Scientist: The target is 2,4-dihydroxyhept-2-ene-1,7-dioic acid aldolase from Alcanivorax.

Target sequence: MEHAHGFAATGQASLYLKKLCRHFSHKLETQFDDHNGVIRFPFGTCELSADEQALHLHCQAGSNDLERLREIIDSHLARFTTREPVTLRWH

Starting nanobody, numbered sequentially along its chain: QVQLQESGGGLVQAGGSLRLSCAAAGRTDSIYNMGWFRQAPGKEREFVGTMYWEGGPTYYADSVKGRFIISRDNAKNTVYLQMNSLKPEDTAVYYCAALVRNPALFRFEKYWGQGTQVTVSS

The predicted pose of the binder on its target:
């Protein structure tokens, strides 16, 4: 298992957490509230935390799947942030 | 169950420096990251910077990048904020925050200190 850590400073962290989790809840096991979420992909997991000013993600996947997981998250977040462009910084 | 205590706030002249400390106690082995936020009178709380406990980059707000440095003392579970080239605009209550991960529940918990006042005079 490899790990990736996503970060964004945003005043809309809870909104973006909920939009991401709600989108994936249609097809994937997903649990969330205003401050926490988890999305369970077949190939990995994404844990999310939001406070008033920061969004944090912790993703886990196999070596071949971690980049795919990050790209899925980035592309979906980009769709939700048209008013306030938000890009996750990963490491 | 993490307790955070800030210290080191005070009054300083513009252009000066100040170092804040945040001591973490309790179940500190589960800390994911620690960082600093600030709130000026009449404004919303603002992100200052965060550092990851298990390594990784330190992220800073653009307004403080190059002037503020977050560092850590592993032996004492203490995070520092070195503030250099201070400006009156840096006047605020500074809060330490810790994000704690519970891997069994796939959840994060956020803990805040009480805050320490920093006042930068012109």

All the structures and binding effects discussed here are predicted by computation, and none is measured.

What do the binder mutations Pro57Ser and Tyr59Gln do in the first trial?

Colleague: They are predicted to weaken binding greatly. Both lie in CDR2, where Ser57 still meets target His91 and Gln59 keeps the tyrosine's partners, target Phe7, Arg89 and His91. However, binder Phe47, Thr50 and Tyr52 lose their packing on target Ala9, Phe7 and His91, respectively. That loosening may outweigh a new salt bridge from binder Asp62 to target Arg89.

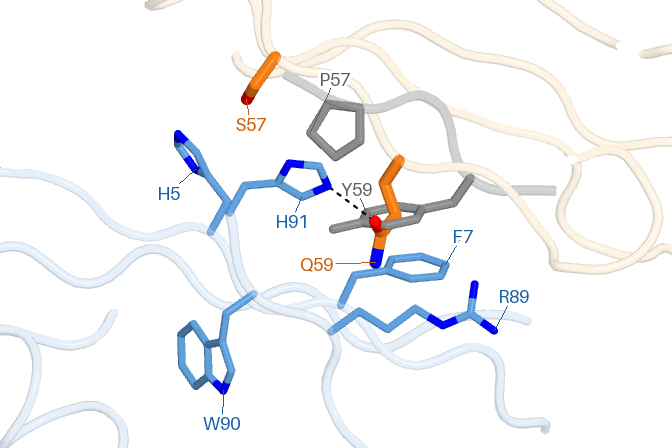
Pro57Ser and Tyr59Gln near target Phe7, Arg89 and His91, with old side chains gray, new ones orange and target residues blue. Dashes in these pictures mark polar contacts in a single prediction; the description keeps to bonds found in a majority of the models.

Scientist: What about Leu99Lys, in CDR3?

Colleague: The modelled interface deteriorates sharply. Leu99 rests against target Ser49 and His56, whereas the lysine variant cannot be placed reliably on the target. A charge may be costly to bury in this spot.

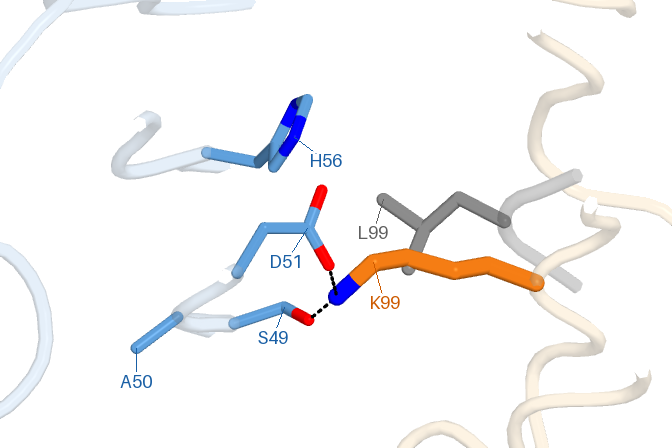
Leu99Lys beside target Ser49, Asp51 and His56.

Scientist: How do Gly56Met in CDR2 and Phe108Ile in CDR3 fare together?

Colleague: Predicted binding is far weaker, with no dependable bound structure. In the starting design, Gly56 only grazes target His91, while Phe108 lies across the target strand at Glu47, Leu48 and Ser49 and makes a backbone hydrogen bond to target Asn36. Branched isoleucine may cover that strand less well than a flat ring, but either mutation could be responsible.

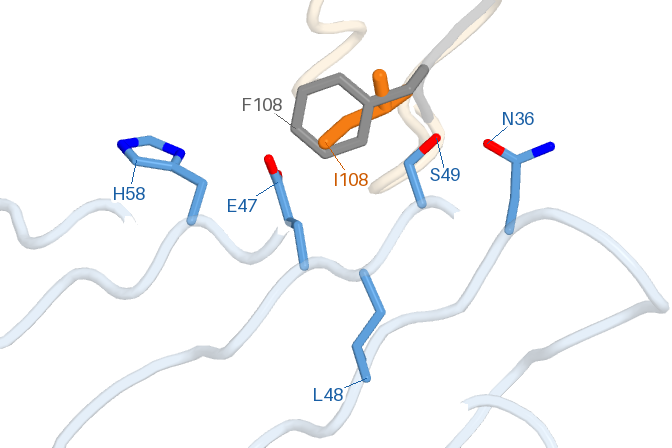
Phe108Ile with target Asn36, Glu47, Leu48 and Ser49.

Scientist: And Phe106Gly with Lys110Arg, both in CDR3?

Colleague: This pair is predicted to weaken binding severely. Phe106 normally covers target Val38, Arg40 and Glu47, and Lys110 forms a salt bridge with target Asp51. The variant's placement is too uncertain to give new contacts. Glycine removes the packing side chain and makes the loop more flexible, so it is the likelier cause, though this trial doesn't isolate it.

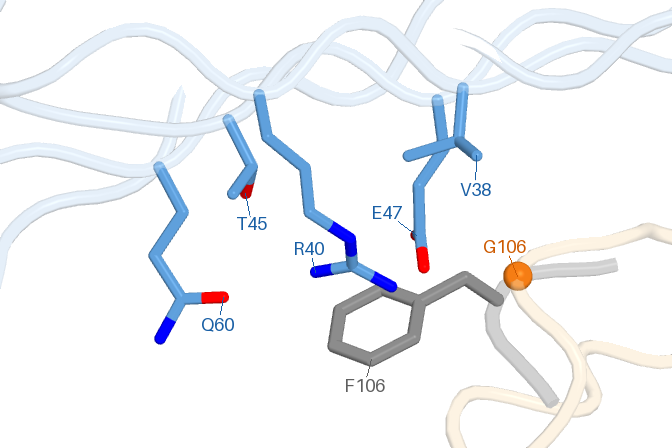
Phe106Gly near target Val38, Arg40 and Glu47.

Scientist: What happens with Arg101His and Phe108His in that same loop?

Colleague: The modelled interface holds about level, so the starting design remains the parent sequence, the best so far on which each trial builds. Arg101 has a salt bridge to target Glu47 and both packs against and hydrogen-bonds to target His58, while His101 has just a hydrogen bond to Glu47. His108 gives up target Asn36, Leu48 and Ser49, but stays against Glu47 and hydrogen-bonds to His58. Binder Tyr52 also gains a hydrogen bond to target His56, so gains may offset losses.

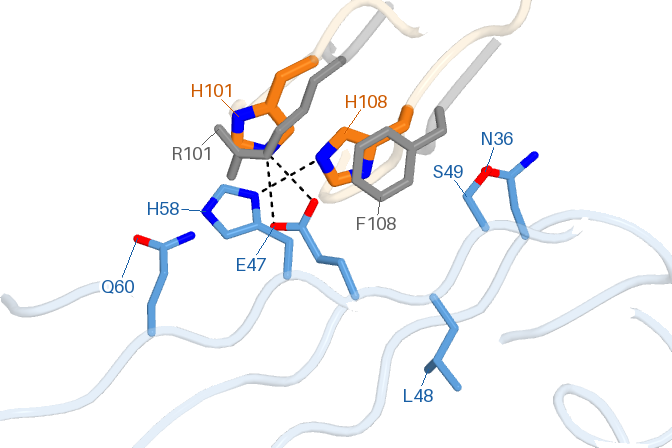
Arg101His and Phe108His around target Glu47, Ser49 and His58.

Scientist: What do Ser30Gly and Asn33Thr do in CDR1?

Colleague: They are predicted to strengthen binding, and both enter the parent sequence. Position 30 has no lasting target contact as either residue. Asn33 hydrogen-bonds to target His56, which Thr33 merely brushes, and binder Tyr59 loses its hydrogen bond to target His91. The contacts don't explain this gain.

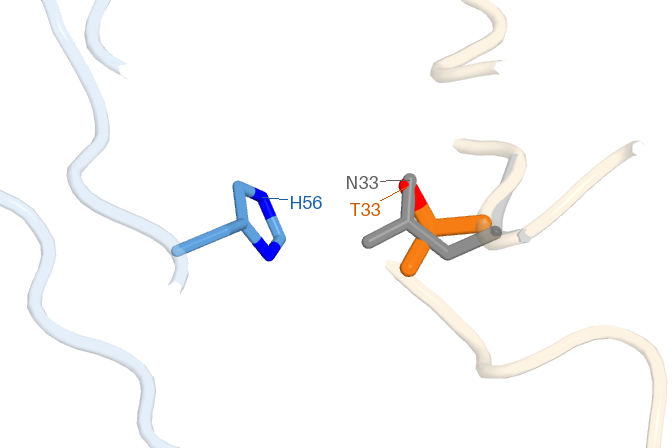
Asn33Thr next to target His56.

Scientist: How does that parent sequence respond to Phe108Ser?

Colleague: Its modelled interface deteriorates greatly. Here the phenylalanine spans target Glu47, Leu48, Ser49 and His58, and with serine no trustworthy complex emerges. This single mutation shows that the side chain matters to the prediction, probably because a small hydroxyl group cannot replace a ring's broad packing surface.

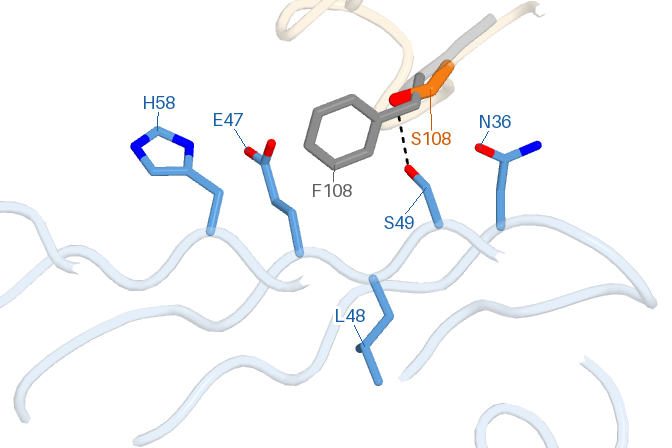
Phe108Ser with target Glu47, Leu48, Ser49 and His58.

Scientist: What comes of Gly56Glu with Arg107Asn?

Colleague: Binding is predicted to weaken. In CDR3, Asn107 still leans on target Asn36 but lacks the arginine's salt bridge to target Asp33. Glu56 loses the glycine's light touch on target His91 and finds no steady partner. The missing charge pair is a plausible cause, despite a new hydrogen bond from binder Tyr52 to the backbone of target Gly6.

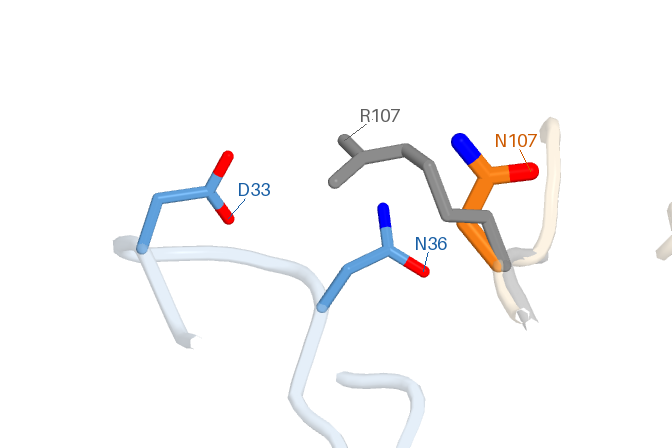
Arg107Asn beside target Asp33 and Asn36.

Scientist: And Pro57Asn combined with Leu99Gln?

Colleague: Predicted binding is essentially unchanged, and neither is kept. Asn57 sits against target His91 as proline does. Gln99 hydrogen-bonds to target Ser49 and His56, the residues leucine packs against, and binder Tyr52 adds contacts with target Gly6, Phe7 and His56. Position 99 thus seems to accept a neutral polar side chain, which fits the idea that lysine's charge is the problem there.

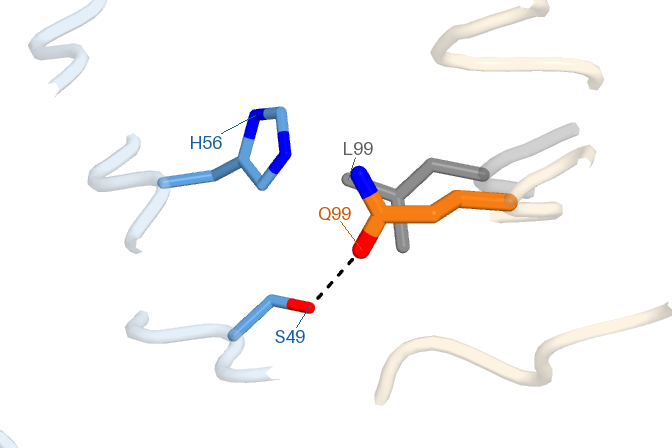
Leu99Gln with target Ser49 and His56.

Scientist: What is the effect of Tyr52Gln in CDR2 together with Arg107Lys?

Colleague: There is a large deterioration in the modelled interface. Tyr52 reaches both target His5 and His91, while Gln52 packs against and hydrogen-bonds to His5 alone. Lys107 keeps its charge yet loses the salt bridge to target Asp33, only skimming Asn36 and Glu47. Binder Tyr32 also shifts its hydrogen bond from target His5 to His58, and binder Arg101 loses its own to His58. The reach of both original side chains may matter, but their shares can't be separated.

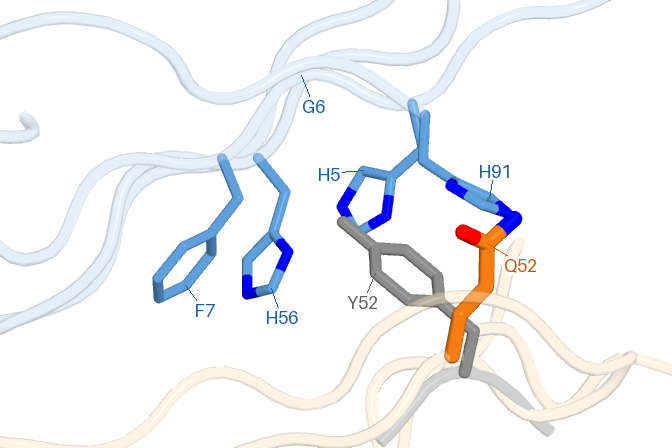
Tyr52Gln among target His5, Phe7, His56 and His91.

Scientist: How about Tyr32Phe in CDR1, with Gly56Asn?

Colleague: Together they are predicted to weaken binding by a wide margin. Phe32 still lies against target His5 and His58, but without the hydroxyl it cannot hydrogen-bond to His5. Asn56 makes no stable contact. Binder Phe47 trades target Ala9 for Gln53, and binder Tyr52 gains target Gly6 and Phe7. The lost hydroxyl is a reasonable suspect, although Asn56 may contribute.

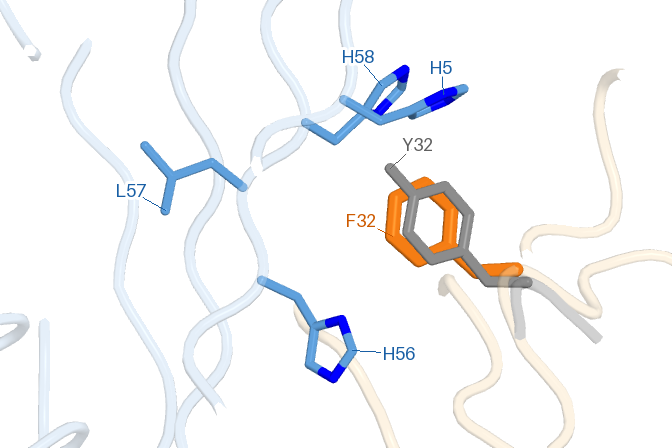
Tyr32Phe near target His5 and His58.

Scientist: What do the neighbouring mutations Gly56Val and Pro57Ala give?

Colleague: The modelled interface is about as good as before, so the parent sequence stays. Ala57 preserves the packing on target His91, and Val56 has no consistent partner. Binder Tyr52 again picks up target Gly6, Phe7 and His56. Glycine at 56 therefore appears replaceable, at least in this pairing.

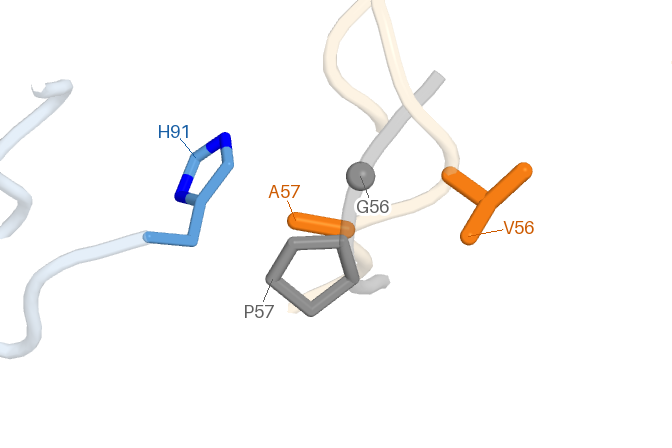
Gly56Val and Pro57Ala beside target His91.

Scientist: And Pro57Val by itself?

Colleague: The modelled interface improves, and Val57 joins the parent sequence. Like proline, valine rests on target His91. Binder Tyr52 gains packing on target Phe7 and hydrogen bonds to target His56 and the Gly6 backbone. Those same gains appear in the level trials containing Asn57 and Ala57, so they can't be the whole explanation. Valine's branched, nonpolar shape may fit better, or the accompanying mutations in those trials may mask a benefit.

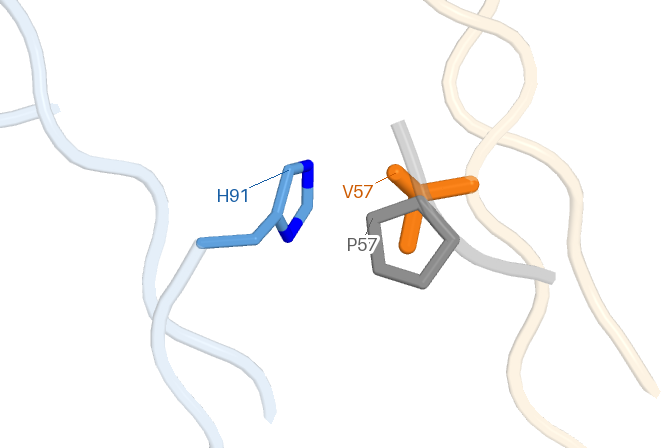
Pro57Val next to target His91.

Scientist: What happens when Phe106Leu is paired with Lys110Arg?

Colleague: Predicted binding hardly moves, and the pair is not carried forward. Leu106 retains target Val38 and Glu47 but lets go of Arg40. Arg110 keeps the salt bridge to target Asp51 and adds hydrogen bonds to target Ser49 and the backbones of His35 and Ala50. Since arginine is tolerated here, glycine looks more likely to explain the earlier loss with Phe106Gly and Lys110Arg.

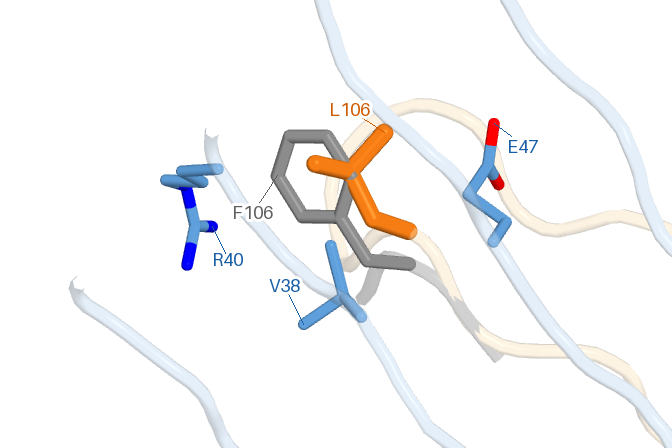
Phe106Leu with target Val38, Arg40 and Glu47.

Scientist: And when Phe106Leu is paired with Phe108Tyr?

Colleague: That combination is predicted to strengthen binding and becomes the parent sequence. Leu106 again covers target Val38 and Glu47. Tyr108 keeps the backbone hydrogen bond to target Asn36 and the packing on Glu47 and Ser49, loses Leu48, and adds hydrogen bonds to Glu47 and His58. Meanwhile, binder Leu99 comes away from target Ser49, and binder Arg101 loses its hydrogen bond to target His58. A ring bearing a hydroxyl plausibly suits this polar patch, though no trial tests the tyrosine alone.

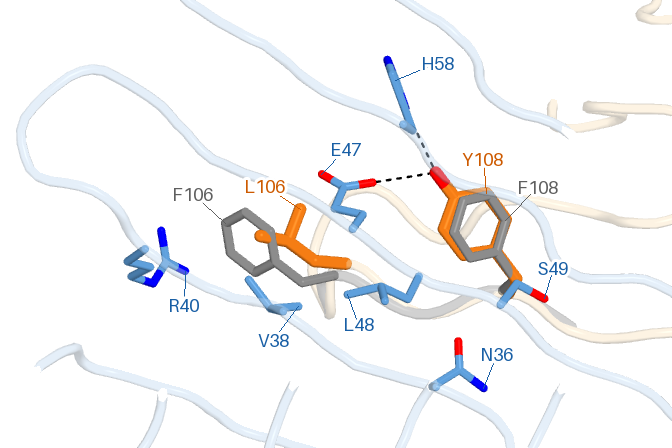
Phe106Leu and Phe108Tyr with target Asn36, Val38, Glu47, Ser49 and His58.

Scientist: What do Tyr32Asp and Tyr59Lys do?

Colleague: The modelled interface deteriorates drastically, leaving no reliable binding arrangement. In the parent sequence, Tyr32 lies against target His5 and His58, and Tyr59 against target Phe7, Arg89 and His91, with hydrogen bonds to His5 and His91, respectively. Both rings give way to charged groups, and lysine may be repelled by target Arg89, but either mutation could drive the loss.

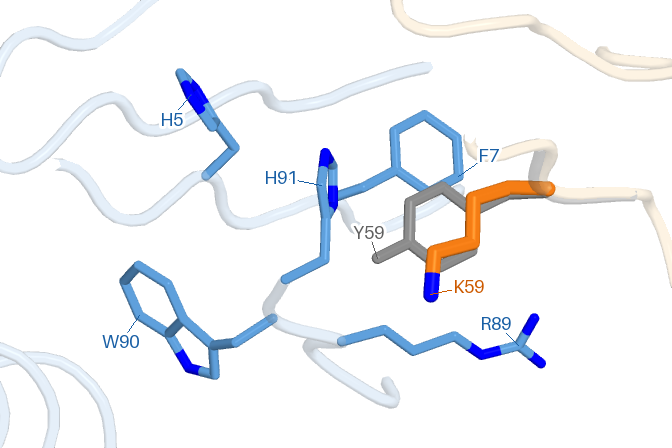
Tyr59Lys, with the variant overlaid on the earlier design's pose, near target Phe7, Arg89 and His91.

Scientist: Which design comes out best overall?

Colleague: The one carrying Ser30Gly, Asn33Thr, Pro57Val, Phe106Leu and Phe108Tyr. Its interface is confidently modelled, and it is predicted to bind far better than the starting nanobody.

Final sequence: QVQLQESGGGLVQAGGSLRLSCAAAGRTDGIYTMGWFRQAPGKEREFVGTMYWEGGVTYYADSVKGRFIISRDNAKNTVYLQMNSLKPEDTAVYYCAALVRNPALLRYEKYWGQGTQVTVSS

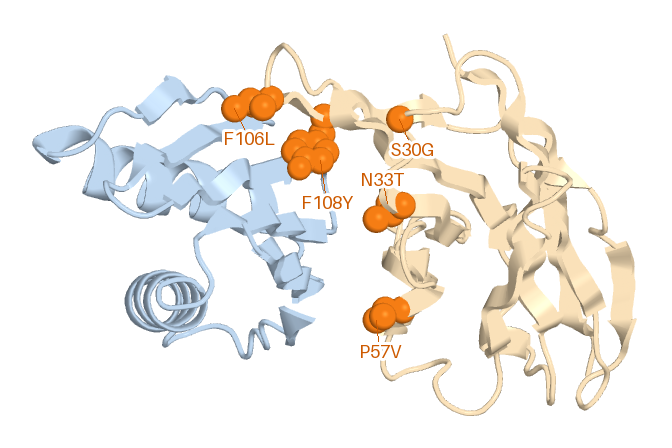
The whole final complex, with the target pale blue, the binder pale orange and side chains that differ from the start as orange spheres.

Scientist: So what does this target want from a binder?

Colleague: The predictions favor rings that lie across its strands and also offer hydrogen bonds. At binder position 108, that means an aromatic residue, with tyrosine in the best design reaching target Glu47 and His58. Tyrosines at binder positions 32, 52 and 59 appear to suit target His5, Phe7 and His91, although that evidence comes from paired mutations.

Around those rings, the predictions favor valine at binder position 57, a sizeable nonpolar side chain at 106, a neutral one at 99, and Gly30 together with Thr33. The best design also pairs binder Arg101, Arg107 and Lys110 with target Glu47, Asp33 and Asp51, respectively, and Arg107 looks the least replaceable of these.

They disfavor serine at 108, lysine at 99, and combinations that remove those tyrosines or strip the side chain from 106. Extra hydrogen bonds alone are a poor guide, since several variants gain them with no rise in predicted binding.